On one helix of this target, a glutamate stands at the edge of a greasy patch. A binder must therefore satisfy a negative charge and an oily surface side by side. The target is the N-terminal domain-containing protein of the co-chaperone DjlA from a Gammaproteobacteria bacterium, and the binder is a nanobody.

Target sequence: MQLMEPGYLEGKSRSARAMRDLFIAGAILIAEADRGITEKERAVLKGFLGEAYAIDKLDSARLATLLPQRITDVKNETAFSQRMQVIRDLCLVASADKPVATGEVLVLNRIAEGLEVPLSFVEQSLDIPSDLD

Starting nanobody, the first parent sequence: QVQLVESGGGLVQAGGSLRLSCAASGINFLFYTMAWYRQDPGKQRALVARITVGGIINYDDSVKGRFTISRDNAKNTVHLQMNSLKPEDTAVYYCNAENSSRGLNYWGQGTQVTVSS

Computed backbone of the complex, before any changes:
């Protein structure tokens, strides 16, 4: 783990495993939201998962079917600060290529909504300007 | 400037259909829960249908199976397909956009739906 060392990616607790499982599903779905994983996204993913991690062996269709249960597992197994951490890390994946694509935002919003992370945190983490009212 | 502009209302016979549309401008549309409310004279606006930022949909019980809410994130629009209309569906319908985490809430001008027997 080199880029961001969130403890859950190396942790052995039940909550850490749930967080890691959700991060992998969310990150792959974000990275493939438009047209497959870009080189910038791949670099960010390797920073989280390790250089040797077999990103290309992950099945995004299977991960999409698992996503609702993985969201529920994290919601049930973690504290609010841990849920914020997973969202922050997913936002880093989405921000690998600017501008952040609509499909990436939609995946983030679904996960944040299920984890009860305030949507303003997603907006701020993605550097989305507030509405000019 | 934030604007929500409804269209598609009008007069229709019972059993007929209408499609309401709401065009949103001046907001970061993907971060708003969109909804349709109705208002009867002398009453508060009541939720008819809602579609959240994560795609969760809620309907008032009286319209389930007859109305369908949808959003088009590419066009910044939300729609309400109203089928099997009844005279009791007669009301002014309002488009609503809410970002509750920022305390932001916007309303359209309303569009009249009138269902005759």
């Amino acid at each position: 783990m080199q880029l961001m060392e969130p403890g859950y990616l190396e942790g052995k607790s039940r909550s850490a495993r749930a967080m890691r499982d959700l991060f992998i599903a969310g990150a792959i779905l974000i990275a493939e939201a438009d047209r497959g994983i870009t080189e910038k996204e791949r670099a960010v993913l390797k920073g989280f998962l390790g250089e040797a991690y077999a990103i290309d062996k992950l099945d995004s269709a299977r991960l999409a079917t698992l996503l609702p249960q993985r969201i529920t597992d994290v919601k049930n197994e973690t504290a609010f600060s841990q849920r914020m951490q997973v969202i922050r890390d997913l936002c880093l994946v989405a921000s690998a290529d600017k501008p952040v694509a609509t499909g990436e935002v939609l995946v983030l919003n679904r996960i944040a909504e299920g984890l009860e992370v305030p949507l303003s945190f997603v907006e701020q983490s993605l550097d989305i300007p507030s509405d000019l009212d | 400037q934030v604007q929500l502009v409804e269209s598609g209302g009008g007069l229709v016979q019972a059993g007929g259909s209408l499609r309401l549309s709401c065009a949103a401008s001046g907001i970061n549309f993907l971060f708003y829960t969109m909804a349709w409310y109705r208002q009867d004279p002398g009453k508060q606006r009541a939720l008819v249908a809602r579609i959240t930022v994560g795609g969760i949909i809620n309907y008032d019980d009286s319209v389930k199976g007859r109305f369908t809410i949808s959003r088009d994130n590419a066009k910044n629009t939300v729609h309400l397909q109203m089928n099997s209309l009844k005279p009791e569906d007669t009301a002014v319908y309002y488009c609503n956009a809410e970002n509750s985490s920022r305390g932001l809430n916007y309303w359209g001008q309303g569009t009249q739906v009138t269902v005759s027997s």

Residues are numbered sequentially along each chain, not by an antibody scheme. All structures and binding effects in these notes are computed predictions; none has been measured.

The glutamate is target E123. Around it lie target V105, L106, L119, V122 and I128, with a second acid, E113, on a helix and a third, D131, in a loop. In the starting model, binder F31 (CDR1) covers much of the greasy patch, binder L30 sits beside it, and binder R102 (CDR3) pairs with E123. Each variant below is compared with the current parent sequence, which changes only when a variant is predicted to bind better.

**Variant 1: F31L/N99G/R102D**

Three replacements meet near target E123. F31 packs on V105, N109, L119, V122, E123 and I128; N99 hydrogen-bonds to E123; R102 forms a salt bridge with E123 and also packs on S120. Swapped into the parent sequence, the F31L/N99G/R102D change is predicted to impair binding severely, so the parent stays. The model offers no reliable placement for the new side chains. A likely contributor is R102D, which sets a negative charge where a positive one had faced E123.

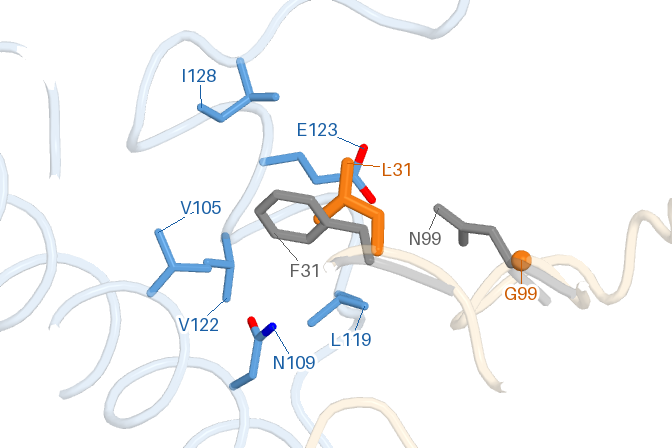
Close-up of the F31L and N99G replacements laid onto the earlier design's pose, with old side chains in gray, new ones in orange, and target residues V105, N109, L119, V122, E123 and I128 in blue. Each close-up shows one of several predicted models, with close polar atoms joined by dashes; some don't hold up in repeat predictions, and the text doesn't count them.

**Variant 2: G54S/S101D**

G54, in CDR2, gives a backbone hydrogen bond to target E113. S101, in CDR3, packs on P118, and its side chain hydrogen-bonds to the backbone of S120. For G54S/S101D against the target, the prediction is unfavorable, and the parent is retained. The new contacts cannot be read with confidence, so they do not explain the result or show which replacement matters more.

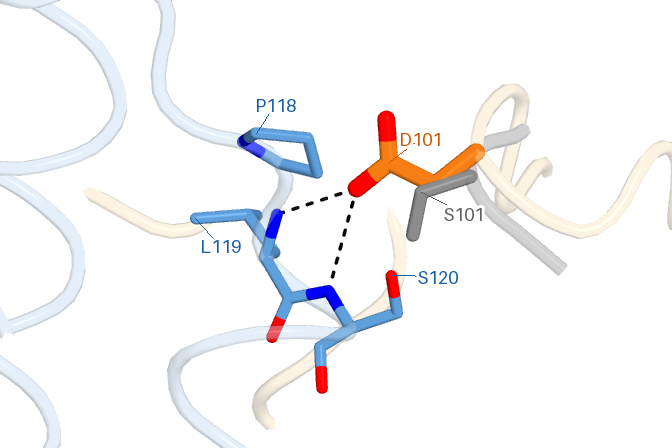
Close-up of the S101D replacement beside target residues P118, L119 and S120.

**Variant 3: F31L/V53I/N99G/S100R**

F31 and N99 have the roles described above. V53 packs on target N109 and L119, while S100 has no steady contact with the target. In this variant, predicted recognition of the target is much poorer, and the parent is unchanged. No dependable new contacts emerge. Leucine lacks the aromatic ring of F31, which may leave the greasy patch less well covered, but four replacements came together and the loss cannot be divided among them.

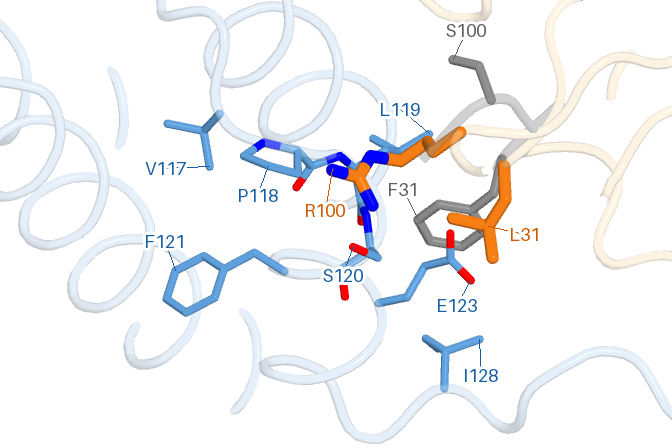
Close-up of the F31L and S100R replacements laid onto the earlier design's pose, near target residues V117, P118, L119, S120, F121, E123 and I128.

**Variant 4: I27A/L30Y/Y106F**

I27 packs on target D131. L30 packs on T102, V105 and L106, and its backbone hydrogen-bonds to N109. Y106 has no steady contact. The variant is predicted to associate far less readily than the parent sequence, which stays in place. Its interface is not resolved well enough to list. One plausible factor is that tyrosine is bulkier and more polar than the leucine it replaces in a greasy spot.

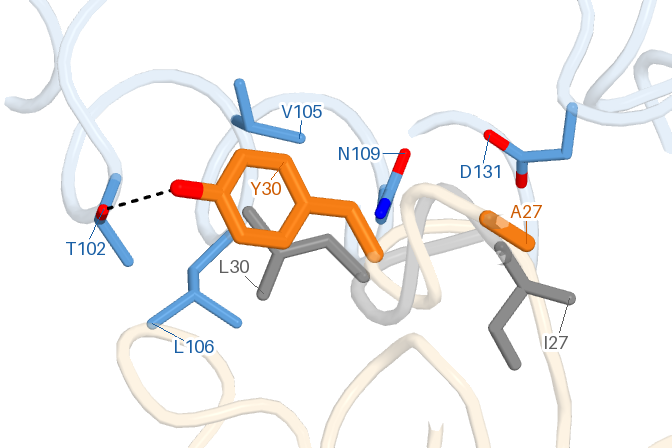
Close-up of the L30Y and I27A replacements near target residues T102, V105, L106, N109 and D131.

**Variant 5: L30F/R102T**

This pair touches both halves of the site: L30 on the greasy side, R102 at the E123 salt bridge. If the binder is given L30F/R102T, it will likely bind the target much worse, so the parent is kept. The model does not settle on a trustworthy arrangement. Threonine carries no charge to pair with E123, which probably contributes; the share due to phenylalanine remains open.

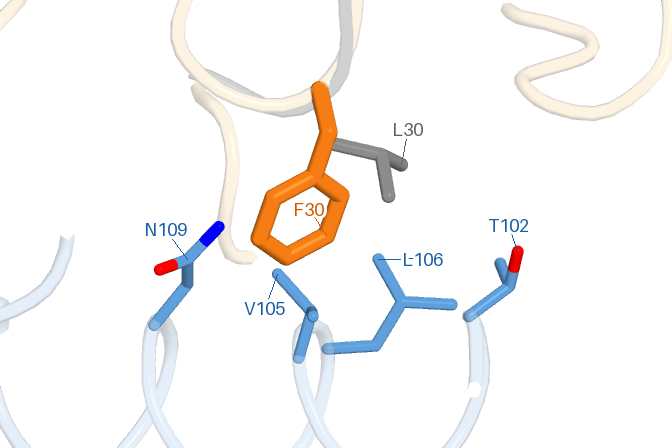
Close-up of the L30F replacement laid onto the earlier design's pose, near target residues T102, V105, L106 and N109.

**Variant 6: F31Y/Y32K/G54S**

Here F31 covers the greasy patch, Y32 packs on and hydrogen-bonds to target D131, and G54 offers its backbone to E113. The predicted affinity conferred by F31Y/Y32K/G54S exceeds that of the parent sequence, and this variant becomes the new parent.

Y31 keeps every packing partner of F31. K32 forms a salt bridge with D131. S54 keeps the backbone bond, adds a side-chain hydrogen bond to E113 and packs on R110. Elsewhere, G26 gains a backbone pairing with L132, N28 a hydrogen bond to E123, and V53 a backbone bond to E113. In exchange, N99 and R102 lose their bonds to E123, and S101 loses its bond to the backbone of S120. The opposite charges of K32 and D131 offer a reasonable, though not isolated, explanation.

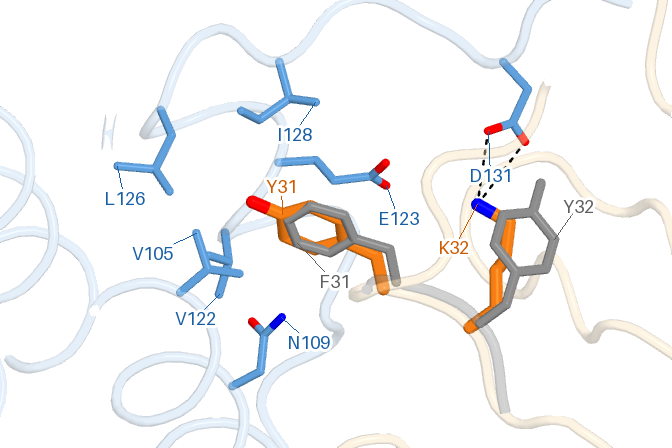
Close-up of the F31Y and Y32K replacements near target residues V105, N109, V122, E123, L126, I128 and D131.

**Variant 7: K32Y/S54G/R102S**

Two replacements restore starting residues: K32Y gives up the salt bridge with target D131, and S54G gives up the side-chain contacts with R110 and E113. The third alters R102, which now only grazes S130. Swapped into the parent sequence, K32Y/S54G/R102S is predicted to impair binding strongly, and the parent remains. The new contacts are too uncertain to describe. Losing positive charge at both 32 and 102, opposite an acidic surface, is a likely cause.

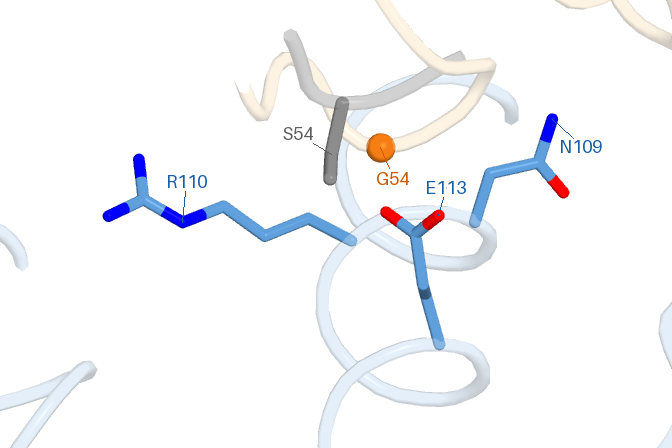
Close-up of the S54G replacement near target residues N109, R110 and E113.

**Variant 8: Y31F/N58D/E98D/S101D**

Y31 covers the greasy patch and S101 packs on target S120. N58 and E98 have no steady contact. For Y31F/N58D/E98D/S101D against the target, the prediction is favorable, and the variant is carried forward as the parent.

F31 keeps the patch except for L119. D101 packs on P118 and hydrogen-bonds to both the backbone and the side chain of S120. D58 and D98 still touch nothing steadily, so contacts do not explain their part. Some bonds disappear: N28 to D131, and the backbones of V53 and S54 to E113. The added bonding at D101 may help. Yet S101D also appeared in the weaker variant 2, so its value seems to depend on its surroundings.

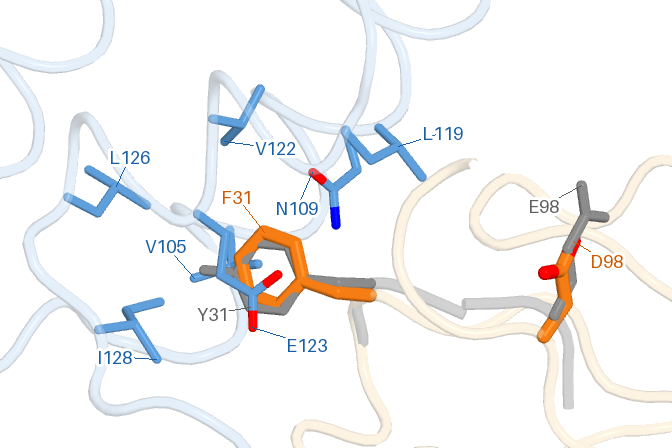
Close-up of the Y31F and E98D replacements near target residues V105, N109, L119, V122, E123, L126 and I128.

**Variant 9: I27D/T52V/S54M**

I27 packs on target D131, T52 hydrogen-bonds to E113, and S54 packs on R110 while also bonding to E113. In this variant, predicted recognition of the target is far poorer, and the parent holds. No clear replacement contacts can be given. Valine and methionine cannot supply the side-chain hydrogen bonds that T52 and S54 made to E113, and I27D brings a negative charge towards D131; any of these may contribute.

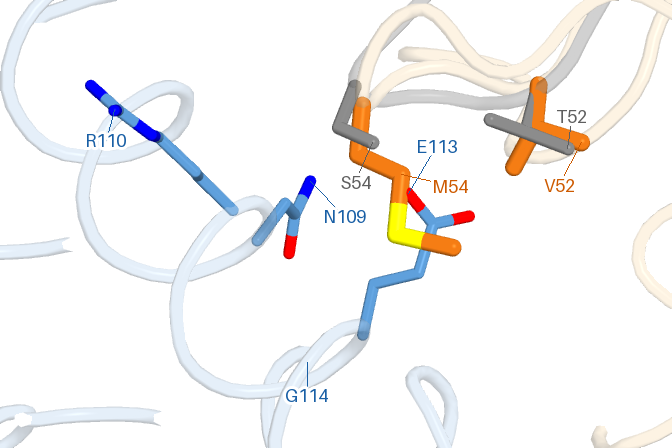
Close-up of the S54M and T52V replacements laid onto the earlier design's pose, near target residues N109, R110, E113 and G114.

**Variant 10: G26Y/L30G/S54Y**

G26 pairs backbone to backbone with target L132. L30 packs on T102 and V105 and keeps its backbone bond to N109. S54 contacts R110 and E113. The variant is predicted to associate far less readily than the parent sequence, which is retained. Its binding arrangement stays unclear. Glycine has no side chain to fill the greasy spot under L30, a probable part of the loss.

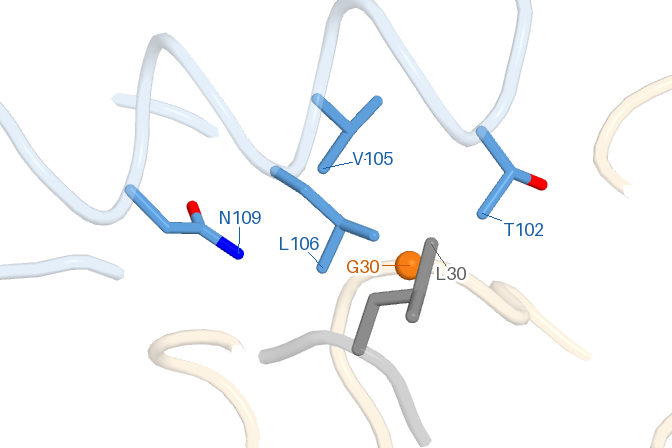
Close-up of the L30G replacement near target residues T102, V105, L106 and N109.

**Variant 11: N28L/L30A/F31V/T52Y**

N28 is a busy residue: it packs on and hydrogen-bonds to target E123, its side chain bonds to the backbone of P129, and its own backbone bonds to D131. L30 and F31 cover the greasy surface, and T52 bonds to E113. If the binder is given these four replacements, it will likely bind the target much worse; the parent does not change. The model gives no firm new contacts. Alanine and valine are smaller than the residues they replace, so reduced greasy coverage is a fair inference.

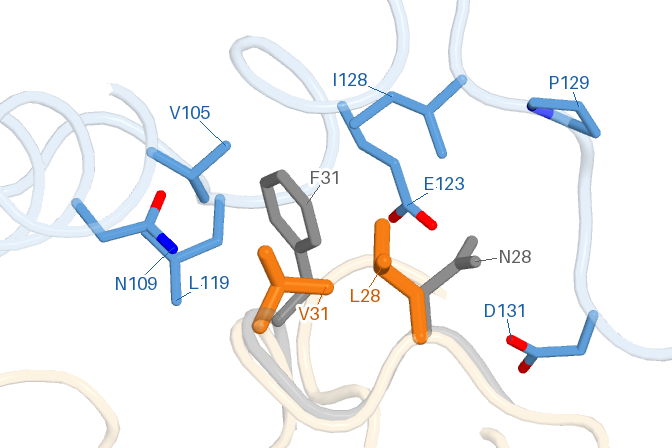
Close-up of the N28L and F31V replacements laid onto the earlier design's pose, near target residues V105, N109, L119, E123, I128, P129 and D131.

**Variant 12: L30N/F31M/S54K/S100A**

L30 and F31 again hold the greasy patch, S54 contacts target R110 and E113, and S100 merely brushes S120. The predicted affinity conferred by L30N/F31M/S54K/S100A trails that of the parent sequence by a wide margin, so the parent survives. Where the new side chains settle is uncertain. Asparagine is polar where L30 was greasy, and methionine lacks an aromatic ring; both fit the loss, but neither is tested alone.

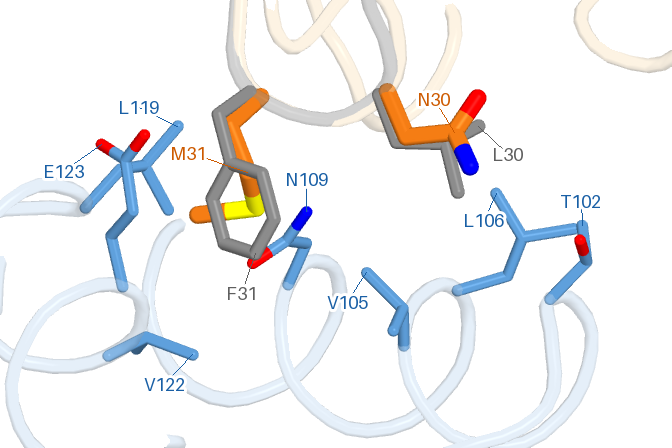
Close-up of the F31M and L30N replacements laid onto the earlier design's pose, near target residues T102, V105, L106, N109, L119, V122 and E123.

**Variant 13: T33N/D101E**

T33 has no steady contact. D101 packs on target P118 and hydrogen-bonds to the backbone and side chain of S120. Swapped into the parent sequence, the T33N/D101E change is predicted to boost binding, and it supplies the new parent. E101 keeps all those contacts and adds a bond to the backbone of L119, while N33 lightly touches E113 and L119. Glutamate has the same charge as aspartate but a longer side chain, which may explain the extra reach.

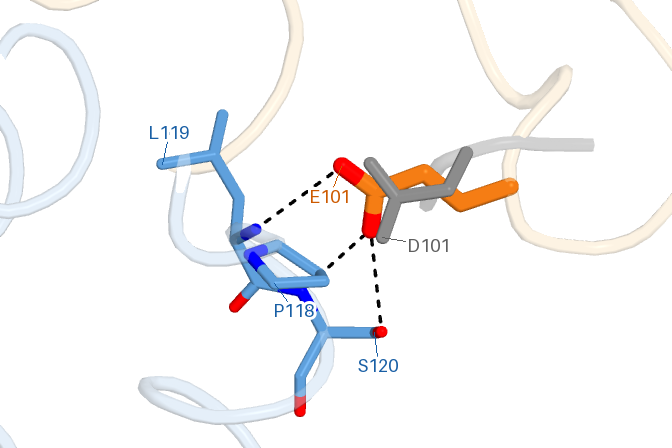
Close-up of the D101E replacement near target residues P118, L119 and S120.

**Variant 14: N28E/F31L/K32Y**

N28 bonds to target E123 and to the backbone of P129, F31 covers the greasy patch, and K32 pairs with D131. For N28E/F31L/K32Y against the target, the prediction is strongly unfavorable, and the parent stands. No trustworthy contacts replace the old ones. N28E adds a negative charge near E123 while K32Y removes a positive one near D131, so poorer charge matching is the likely theme.

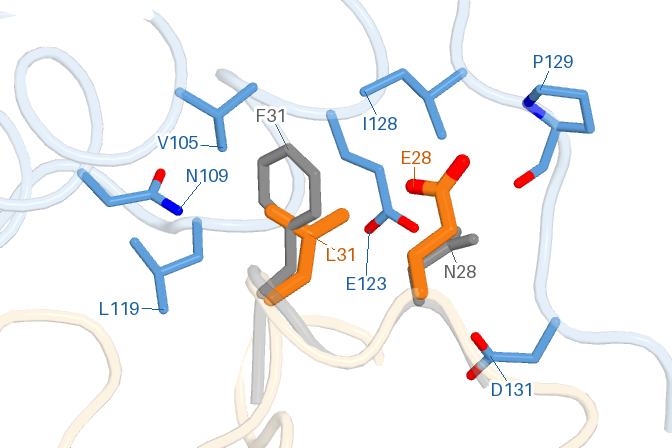
Close-up of the F31L and N28E replacements laid onto the earlier design's pose, near target residues V105, N109, L119, E123, I128, P129 and D131.

**Variant 15: N99D/E101D**

N99 lightly touches target D131. E101 packs on P118 and bonds to S120 and to the backbone of L119. In this variant, predicted recognition of the target is much poorer, and the parent is kept. D101 preserves every listed contact of E101, so those contacts do not account for the drop. D99, however, lies close to E123, and repulsion between like charges is the plainest inference.

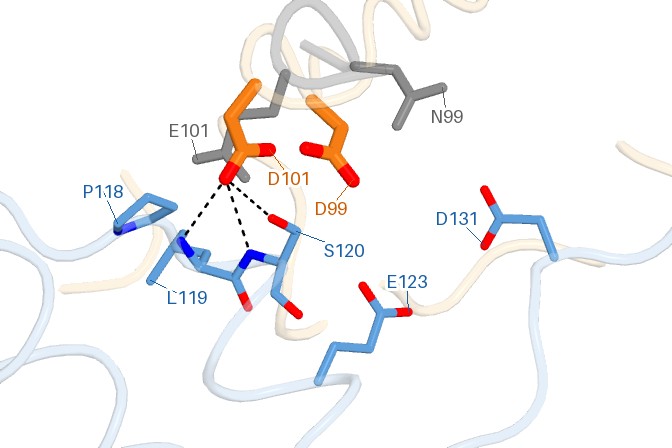
Close-up of the E101D and N99D replacements near target residues P118, L119, S120, E123 and D131.

**The overall best**

The best design is the parent sequence from variant 13, predicted to bind far better than the starting nanobody. It differs from the start by Y32K, T33N, G54S, N58D, E98D and S101E. In its model, R102 again forms a salt bridge with target E123, and Y106 packs on and hydrogen-bonds to D131.

Final nanobody: QVQLVESGGGLVQAGGSLRLSCAASGINFLFKNMAWYRQDPGKQRALVARITVSGIIDYDDSVKGRFTISRDNAKNTVHLQMNSLKPEDTAVYYCNADNSERGLNYWGQGTQVTVSS

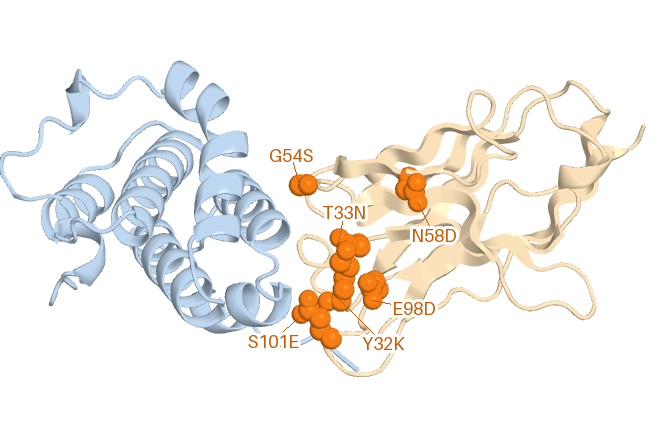
The whole final complex, with the target in pale blue, the binder in pale orange, and the side chains that differ from the start shown as orange spheres.

**What this target wants from a binder**

The predictions favor an aromatic residue at binder position 31, over target V105, V122 and I128. Phenylalanine and tyrosine both appear in improved designs, whereas every variant with leucine, valine or methionine there falls far behind. Position 30 favors leucine: tyrosine, phenylalanine, glycine, alanine and asparagine all appear only in much weaker variants. Other replacements accompanied each of these, so the pattern is suggestive rather than proven.

Around the greasy patch, charge matters. The predictions favor lysine at 32, facing D131, and arginine at 102, facing E123. They advise against acids at 27, 28, 99 and 102, close to the target's own acids. An acid does suit position 101, beside P118, L119 and S120, where glutamate looks preferable to aspartate, although T33N arrived with it and N99D left with it.

Small polar residues suit the E113 side: threonine at 52 and, in the improved background, serine at 54. Asparagine at 28 serves E123 and the P129 backbone together. Keep these, and be wary of bulky or greasy substitutes. Finally, judge each replacement in context, since G54S and S101D appear in both weaker and stronger variants.